Designing a minibinder against NADH-quinone oxidoreductase

The target was NADH-quinone oxidoreductase from Bacteroidota, possibly a single domain of it.

Target sequence: MTNEELKNVLTELLPSAVFEDGGEWVNLFLEASEWKASALKLRNFVSAPFNFMFCLTCVDWKTHFTMVYHLRSTTTLDNIVVKVKLDKTNPEIMTVSDIWRTAEMLEREVYDLFGVQFLEHPDLRRLLLTDDWVGYPLRKDYEDPINMIKL

Starting binder sequence: DREKLLRVVRKFAREIMGFDDEDEFFNVYVAKKDGKIYLFISRLSYYEDDDDDDDYAIYTAYHVRVKRVGDDYEVEEIVEAKTYRIDLDDDN

A model of the two together, with the target as the first chain:
């Protein structure tokens, strides 16, 4: 599909989505409270089932996090980017690891580095940081209390 | 320093991870702790299995400490490395 065709069908599927202009792929914002239900609709979309999550990133904007989910339909070869803003004070979002198996590891990476809580994740634990690492190193307000004590 | 850090990441991806960055996307994150610089490098690669089997993905992630050497960065230590195979549901 062209980006305009895809945007038209996604507007019907997800009436609350807010689309961004100008990207190579269709980009849309969803509210965190709508993400899980919308993810199921995207996965089961008959015209272009988005059945593969191939990337997940988190961006720290100081005032909030933005989750950036990259989805592909392996049948139509369409790609979309879904963005979800999270409050940094209590960054929580439902897991989608039951919808996309790749999300299990991708969500653990974001948890490990940023401390986003993926609710109902089957095995949410540190991935790359050692057990003695305190805090979340990619938060822009990060502080290492162990090092502060030693100084 | 973004371009200098990307050079060491691409070198690491080719020489240690054994991957060509033309075909794949990877995440790179940079953190500082105690005056040391750390990189977190991850990627997800998609693979077709044999006919009638589920496709799979390989998740690869590294936690690396680097140091500045002249105008570039060099890898000082691989602190952690993880590789997981992920079997994907329903290619049909």

All structures and effects on binding described here were computed, and none has been tested experimentally.

The first variant changed the binder's tyrosine 29 to valine, alanine 31 to proline and aspartate 34 to asparagine. Binding probably deteriorated sharply. On the first strand, Tyr29 had rested against target Leu113, Phe114 and Leu138, and the shorter valine no longer reached Phe114. Proline added contact with target Trp133 but, lacking a backbone NH, may have strained the strand. Position 34 stayed clear of the target. The starting binder remained the working design.

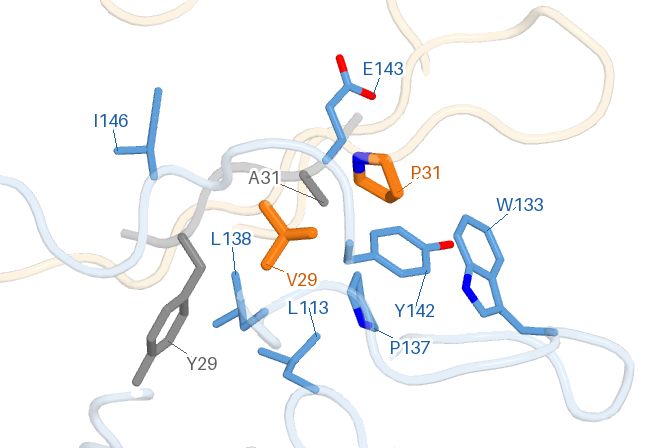
Tyrosine 29 to valine and alanine 31 to proline near target Leu113, Trp133, Pro137 and Leu138, with old side chains gray, new ones orange and target residues blue. In every panel, a dashed line is a polar contact in that particular model; the description keeps to bonds found in a majority of the models.

The variant with phenylalanine 25 to valine, lysine 33 to phenylalanine and tyrosine 62 to isoleucine was predicted to bind about as well. Loop residue 25 left target Trp25 but kept Phe54 and gained Cys55 and Lys150. Binder Phe33 reached more of the target, while position 62 remained peripheral. Gains and losses may have balanced, and the changes were not kept.

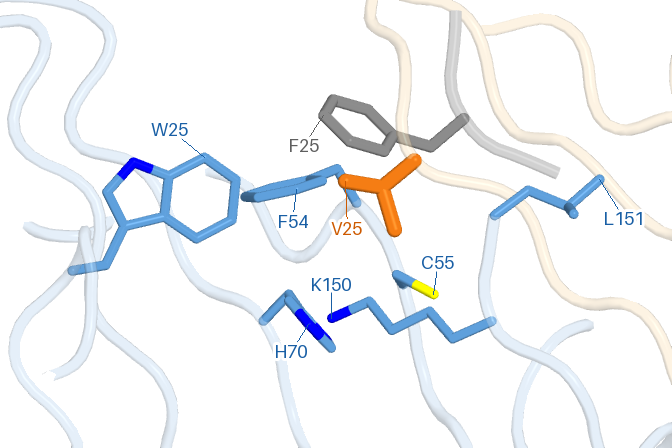
Valine replacing phenylalanine 25, near target Trp25, Phe54, Cys55 and Lys150.

With alanine 31 to glycine, alanine 61 to arginine and leucine 88 to valine installed, the binder was expected to prove far inferior. Glycine gave up target Pro137, and valine lost Phe52. On the third strand, arginine reached target Leu127 as well as Leu128, but brought a charge to a nonpolar surface. The binder's Asn27 also lost its hydrogen bond to target Glu109.

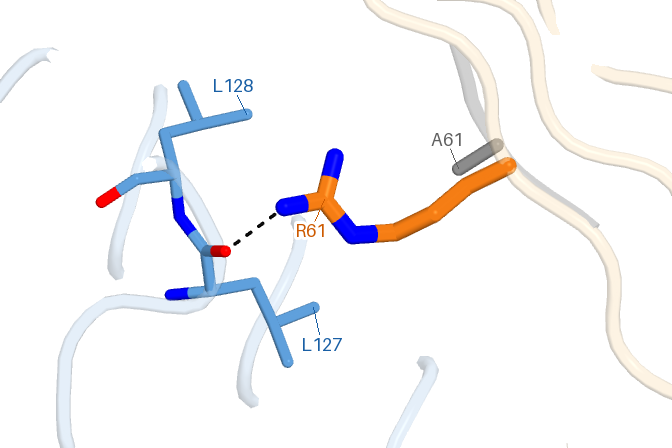
Arginine replacing alanine 61, beside target Leu127 and Leu128.

For the variant with aspartate 34 to glutamate, phenylalanine 40 to tyrosine and alanine 57 to isoleucine, binding probably weakened. On the second strand, tyrosine kept the contacts of Phe40 with target Leu113, Leu128, Leu129 and Pro137 and added Leu138, but its hydroxyl may have suited this oily patch poorly. Binder Ile57 reached target Phe52, apparently at the expense of the binder's Leu44 and Leu88. Glu34 made no lasting contact.

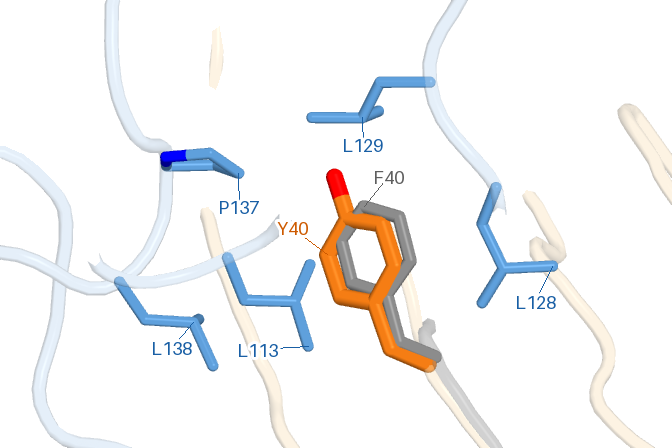
Tyrosine replacing phenylalanine 40, among target Leu113, Leu128, Leu129 and Pro137.

The variant with asparagine 27 to tryptophan, aspartate 34 to asparagine and leucine 44 to asparagine was predicted to bind worse. Binder Asn27 had hydrogen-bonded to target Glu109 and the Leu56 backbone, and tryptophan traded both bonds for packing. Position 44 became polar and lost target Phe54. New hydrogen bonds from binder Asn34 and Asn44 to the target backbone apparently did not compensate.

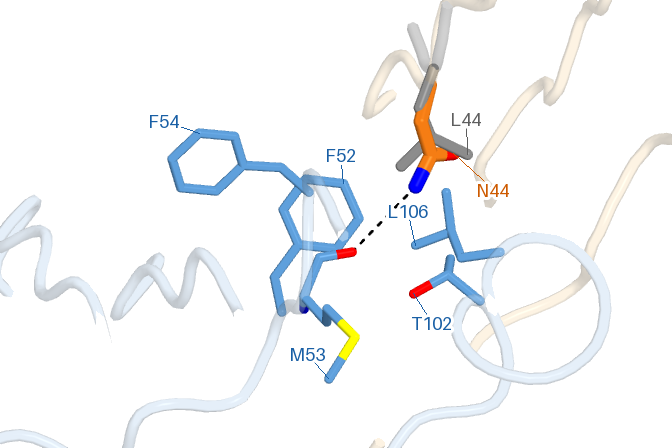
Asparagine replacing leucine 44, near target Phe52, Met53, Phe54 and Thr102.

With leucine 44 to isoleucine, tyrosine 59 to asparagine and glutamate 80 to tyrosine installed, the binder was expected to prove much weaker. The complex could not be modeled reliably, so the new contacts were unknown. Binder Tyr59 had covered target Met105, Leu106 and Leu127 while hydrogen-bonding to Glu109. A small asparagine could hardly do both jobs, though the other changes may have contributed.

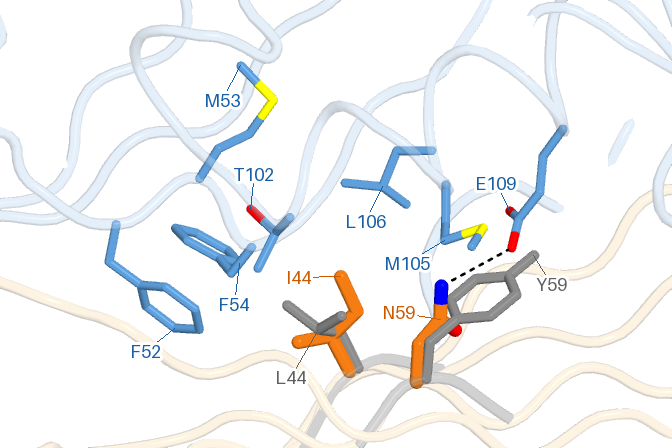
The sites of leucine 44 to isoleucine and tyrosine 59 to asparagine, near target Phe54, Met105, Leu106 and Glu109.

For the variant with tyrosine 59 to phenylalanine, alanine 61 to glutamine and glutamate 80 to serine, binding probably deteriorated. Phenylalanine stayed against target Met105 and Leu106 but lost Leu127 and had no hydroxyl to offer Glu109. Binder Gln61 bonded to that glutamate instead, yet Asn27 lost its own bond to it, suggesting a disturbed network. Serine only grazed target Leu128.

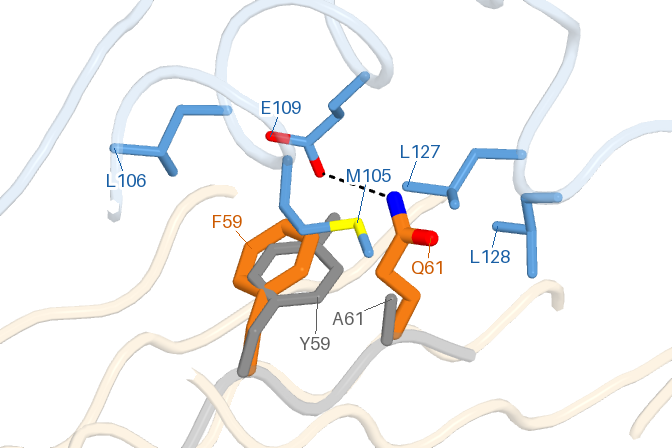
Tyrosine 59 to phenylalanine and alanine 61 to glutamine, near target Met105, Leu106, Glu109 and Leu128.

The variant with lysine 33 to arginine, tyrosine 46 to asparagine and isoleucine 86 to phenylalanine was predicted to bind less well. Arginine added a hydrogen bond to the target's Asp132 backbone, and Phe86, on the binder's fourth strand, added target Met105 to Arg101 and Thr102. Asparagine still touched target Phe52, though without an aromatic face. The contacts did not clearly explain the decline.

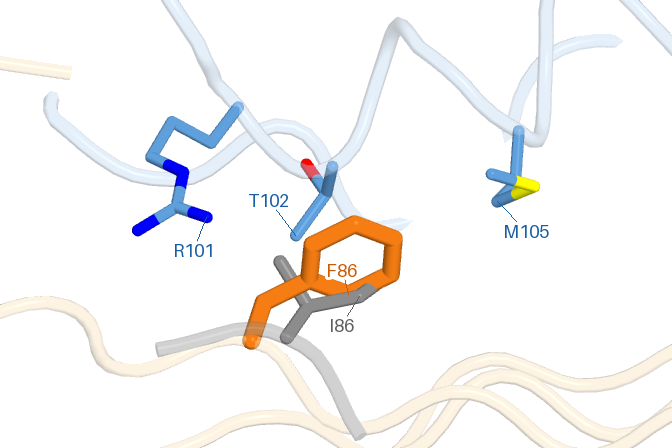
Phenylalanine replacing isoleucine 86, beside target Arg101, Thr102 and Met105.

With tyrosine 29 to phenylalanine, tyrosine 46 to aspartate and isoleucine 86 to serine installed, the binder was expected to prove greatly inferior. Phenylalanine preserved the packing at position 29. Aspartate, however, set a charge against target Phe52, and serine lost Thr102, so reduced nonpolar coverage was a plausible cause. The bond from binder Asn27 to target Glu109 also disappeared.

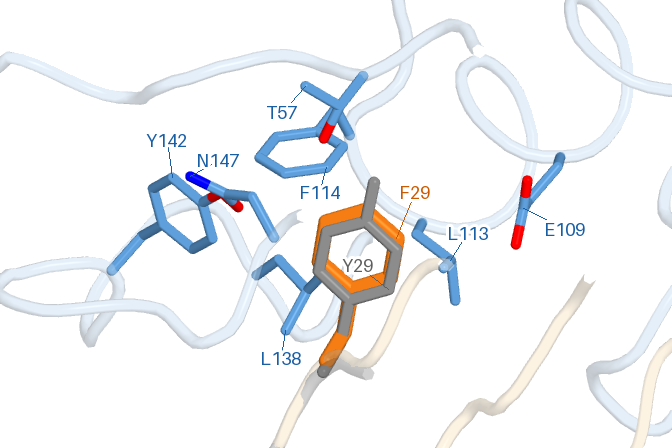
Phenylalanine replacing tyrosine 29, near target Leu113, Phe114 and Leu138.

For the variant with phenylalanine 25 to proline, lysine 32 to arginine and tyrosine 84 to lysine, binding probably improved. Proline kept target Phe54, exchanged Trp25 for Met148, and may have stiffened the loop. Nearby, binder Glu24 formed a salt bridge with target Arg72, and binder Asn27 and Tyr29 both engaged target Thr57. Arg32 made no lasting contact, while Lys84 kept target Met105 but released Leu127. No single change could be credited, and all three entered the working design.

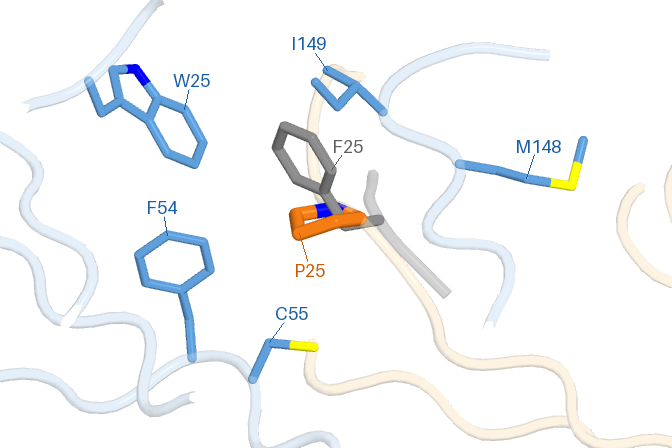
Proline replacing phenylalanine 25, near target Trp25, Phe54 and Met148.

The variant with serine 42 to aspartate, tyrosine 46 to lysine and glutamate 80 to lysine was predicted to bind worse than this new working design. On the second strand, Ser42 had hydrogen-bonded to target Glu109, whereas aspartate put a negative charge beside it and likely repelled it. Binder Asn27 lost its bonds to target Glu109 and Thr57. Both lysines retained their predecessors' packing partners.

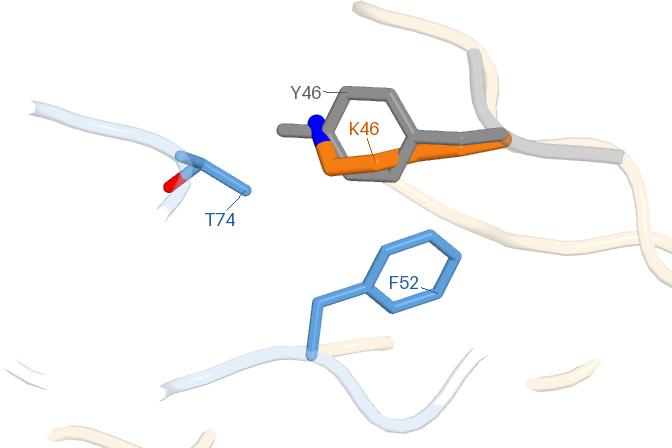
Lysine replacing tyrosine 46, beside target Phe52 and Thr74.

With arginine 14 to glycine, aspartate 23 to asparagine and glutamate 80 to proline installed, the binder was expected to prove far weaker. These positions lost their respective contacts with target Leu151, Lys150 and Leu128, the second of which had been marginal. The salt bridge to target Arg72 also vanished. Glycine in a helix and proline in a strand may additionally have destabilized the binder's fold.

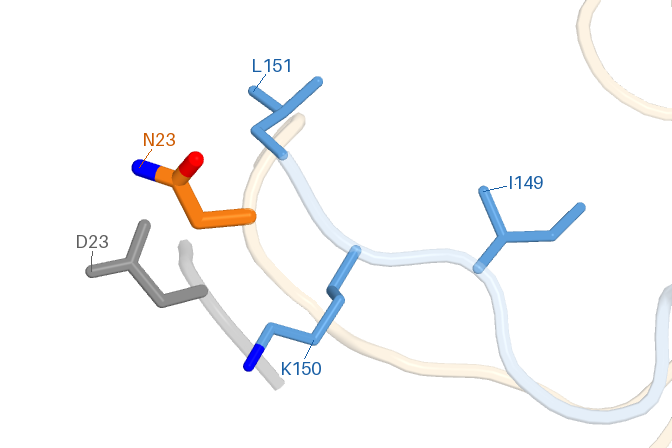
Asparagine replacing aspartate 23, near target Ile149, Lys150 and Leu151.

For the variant with glutamate 22 to glutamine, phenylalanine 40 to tyrosine and alanine 61 to phenylalanine, binding probably declined. Phe40 had touched target Leu113, Leu128, Leu129 and Trp133, but tyrosine kept only Leu113. The new ring at position 61 lay against target Leu128 and may have crowded it out. Binder Ala31 and Tyr38 also left target Trp133, while glutamine gave up only a glancing contact.

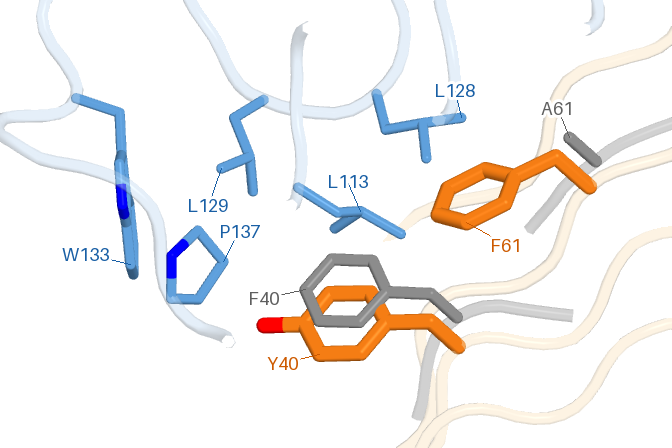
Phenylalanine 40 to tyrosine and alanine 61 to phenylalanine, near target Leu113, Leu128, Leu129 and Trp133.

The variant with tyrosine 29 to phenylalanine, leucine 44 to glutamate and asparagine 92 to glutamine was predicted to bind more weakly. In the working design, Tyr29 hydrogen-bonded to the target's Cys58 backbone, and phenylalanine lost that bond. Glutamate placed a charge against target Phe54 and Leu106, which was likely costly. The terminal glutamine gained contact with target Arg101, apparently too little to compensate.

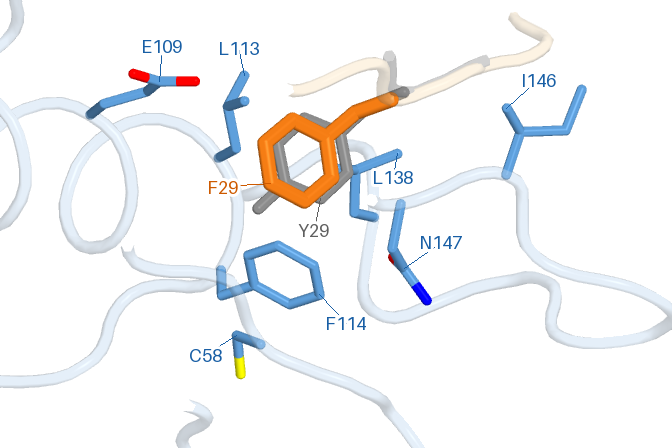
Phenylalanine replacing tyrosine 29, near target Cys58, Leu113, Phe114 and Leu138.

With asparagine 27 to serine, lysine 82 to arginine and isoleucine 86 to valine installed, the binder was expected to prove inferior. Serine, probably too short, made none of asparagine's hydrogen bonds to target Leu56, Thr57 and Glu109. Arginine gained a bond to the target's Leu127 backbone and valine kept its neighbors, leaving position 27 the likeliest cause.

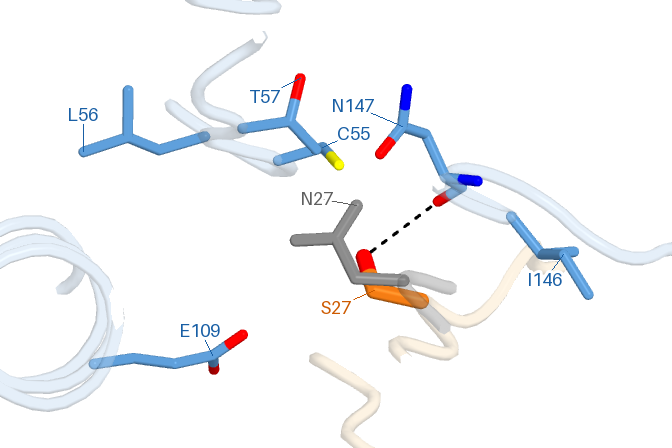
Serine replacing asparagine 27, near target Leu56, Thr57 and Glu109.

For the variant with lysine 33 to arginine, leucine 44 to valine and lysine 82 to valine, binding probably improved. Arginine stayed against target Trp133 and exchanged a salt bridge with Asp132 for a bond to its backbone. Binder Val44 touched target Phe52 in place of Thr102, keeping Phe54 and Leu106, and binder Val82 gave target Leu127 a nonpolar partner. Valine favors strands, which may also have helped. All three changes joined the working design, although the same arginine had appeared in a variant that fared worse.

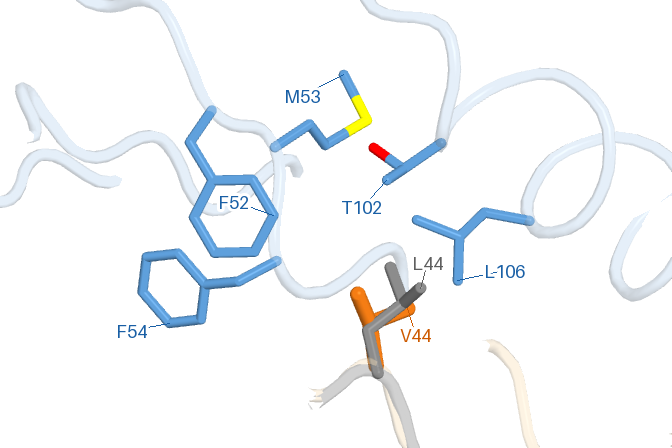
Valine replacing leucine 44, among target Phe52, Phe54, Thr102 and Leu106.

The variant with leucine 6 to phenylalanine, phenylalanine 40 to histidine and aspartate 89 to glutamine was predicted to bind much worse. Histidine bonded to target Glu109 but lost Leu129, probably serving the leucine patch poorly. The helical Phe6 added target Ile149, and glutamine made no lasting contact. Elsewhere, binder residues 24, 25 and 27 lost their holds on target Arg72, Phe54 and Leu56.

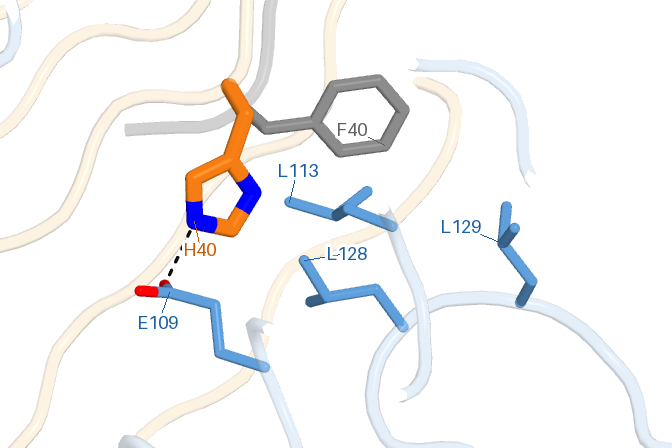
Histidine replacing phenylalanine 40, near target Glu109, Leu113, Leu128 and Leu129.

With tyrosine 29 to serine, aspartate 87 to histidine and aspartate 91 to asparagine installed, the binder was expected to prove far inferior. Serine kept only target Leu138, losing Thr57, Leu113, Phe114 and the bond to Cys58. The binder shifted on the target, and residues 24, 25 and 27 again lost contacts. Positions 87 and 91 hardly met the target before or after, so the missing tyrosine was the likeliest cause.

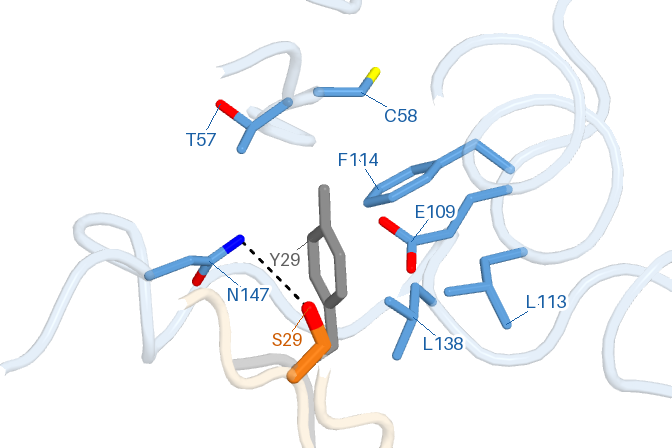
Serine replacing tyrosine 29, near target Cys58, Leu113, Phe114 and Leu138.

The best design overall carried phenylalanine 25 to proline, lysine 32 to arginine, lysine 33 to arginine, leucine 44 to valine, lysine 82 to valine and tyrosine 84 to lysine. It was predicted to bind better than the starting binder, with a confidently modeled interface.

Final binder sequence: DREKLLRVVRKFAREIMGFDDEDEPFNVYVARRDGKIYLFISRVSYYEDDDDDDDYAIYTAYHVRVKRVGDDYEVEEIVEAVTKRIDLDDDN

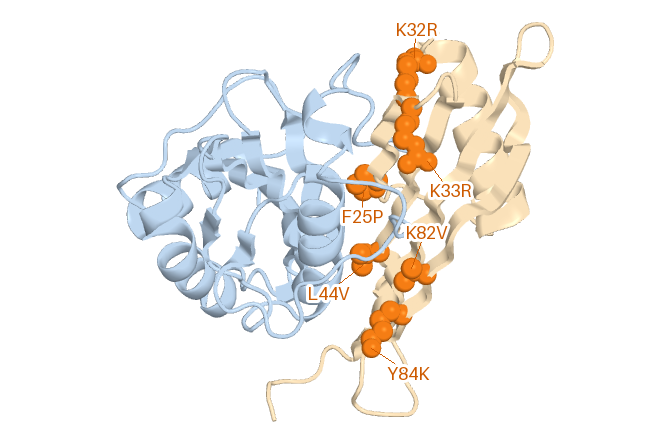
The whole final complex, with the target pale blue, the binder pale orange and side chains that differ from the start as orange spheres.

Although changes were always tested in groups, the predictions favored a consistent picture: a binder sheet covering the target's nonpolar patches while hydrogen-bonding to its Glu109. Binder Asn27, Ser42 and Tyr59 supplied those bonds, with Asn27 also reaching target Thr57 and the Leu56 backbone. Position 29 favored tyrosine, which both packed against target Leu113 and Phe114 and bonded to the Cys58 backbone. Position 40 favored plain phenylalanine among the target's leucines, with a small alanine at 61. Toward target Phe52 and Thr102, the preferred set was valine at 44, tyrosine at 46 and isoleucine at 86. Proline at 25, arginine at 33 and valine at 82 suited the edges.

The predictions argued against a negative charge beside target Glu109, small residues at binder positions 29 or 59, polar groups at 40 or 44, bulk at 61, and glycine or proline in the binder's helix and strands. Extra contacts elsewhere generally did not make up for disturbing this core.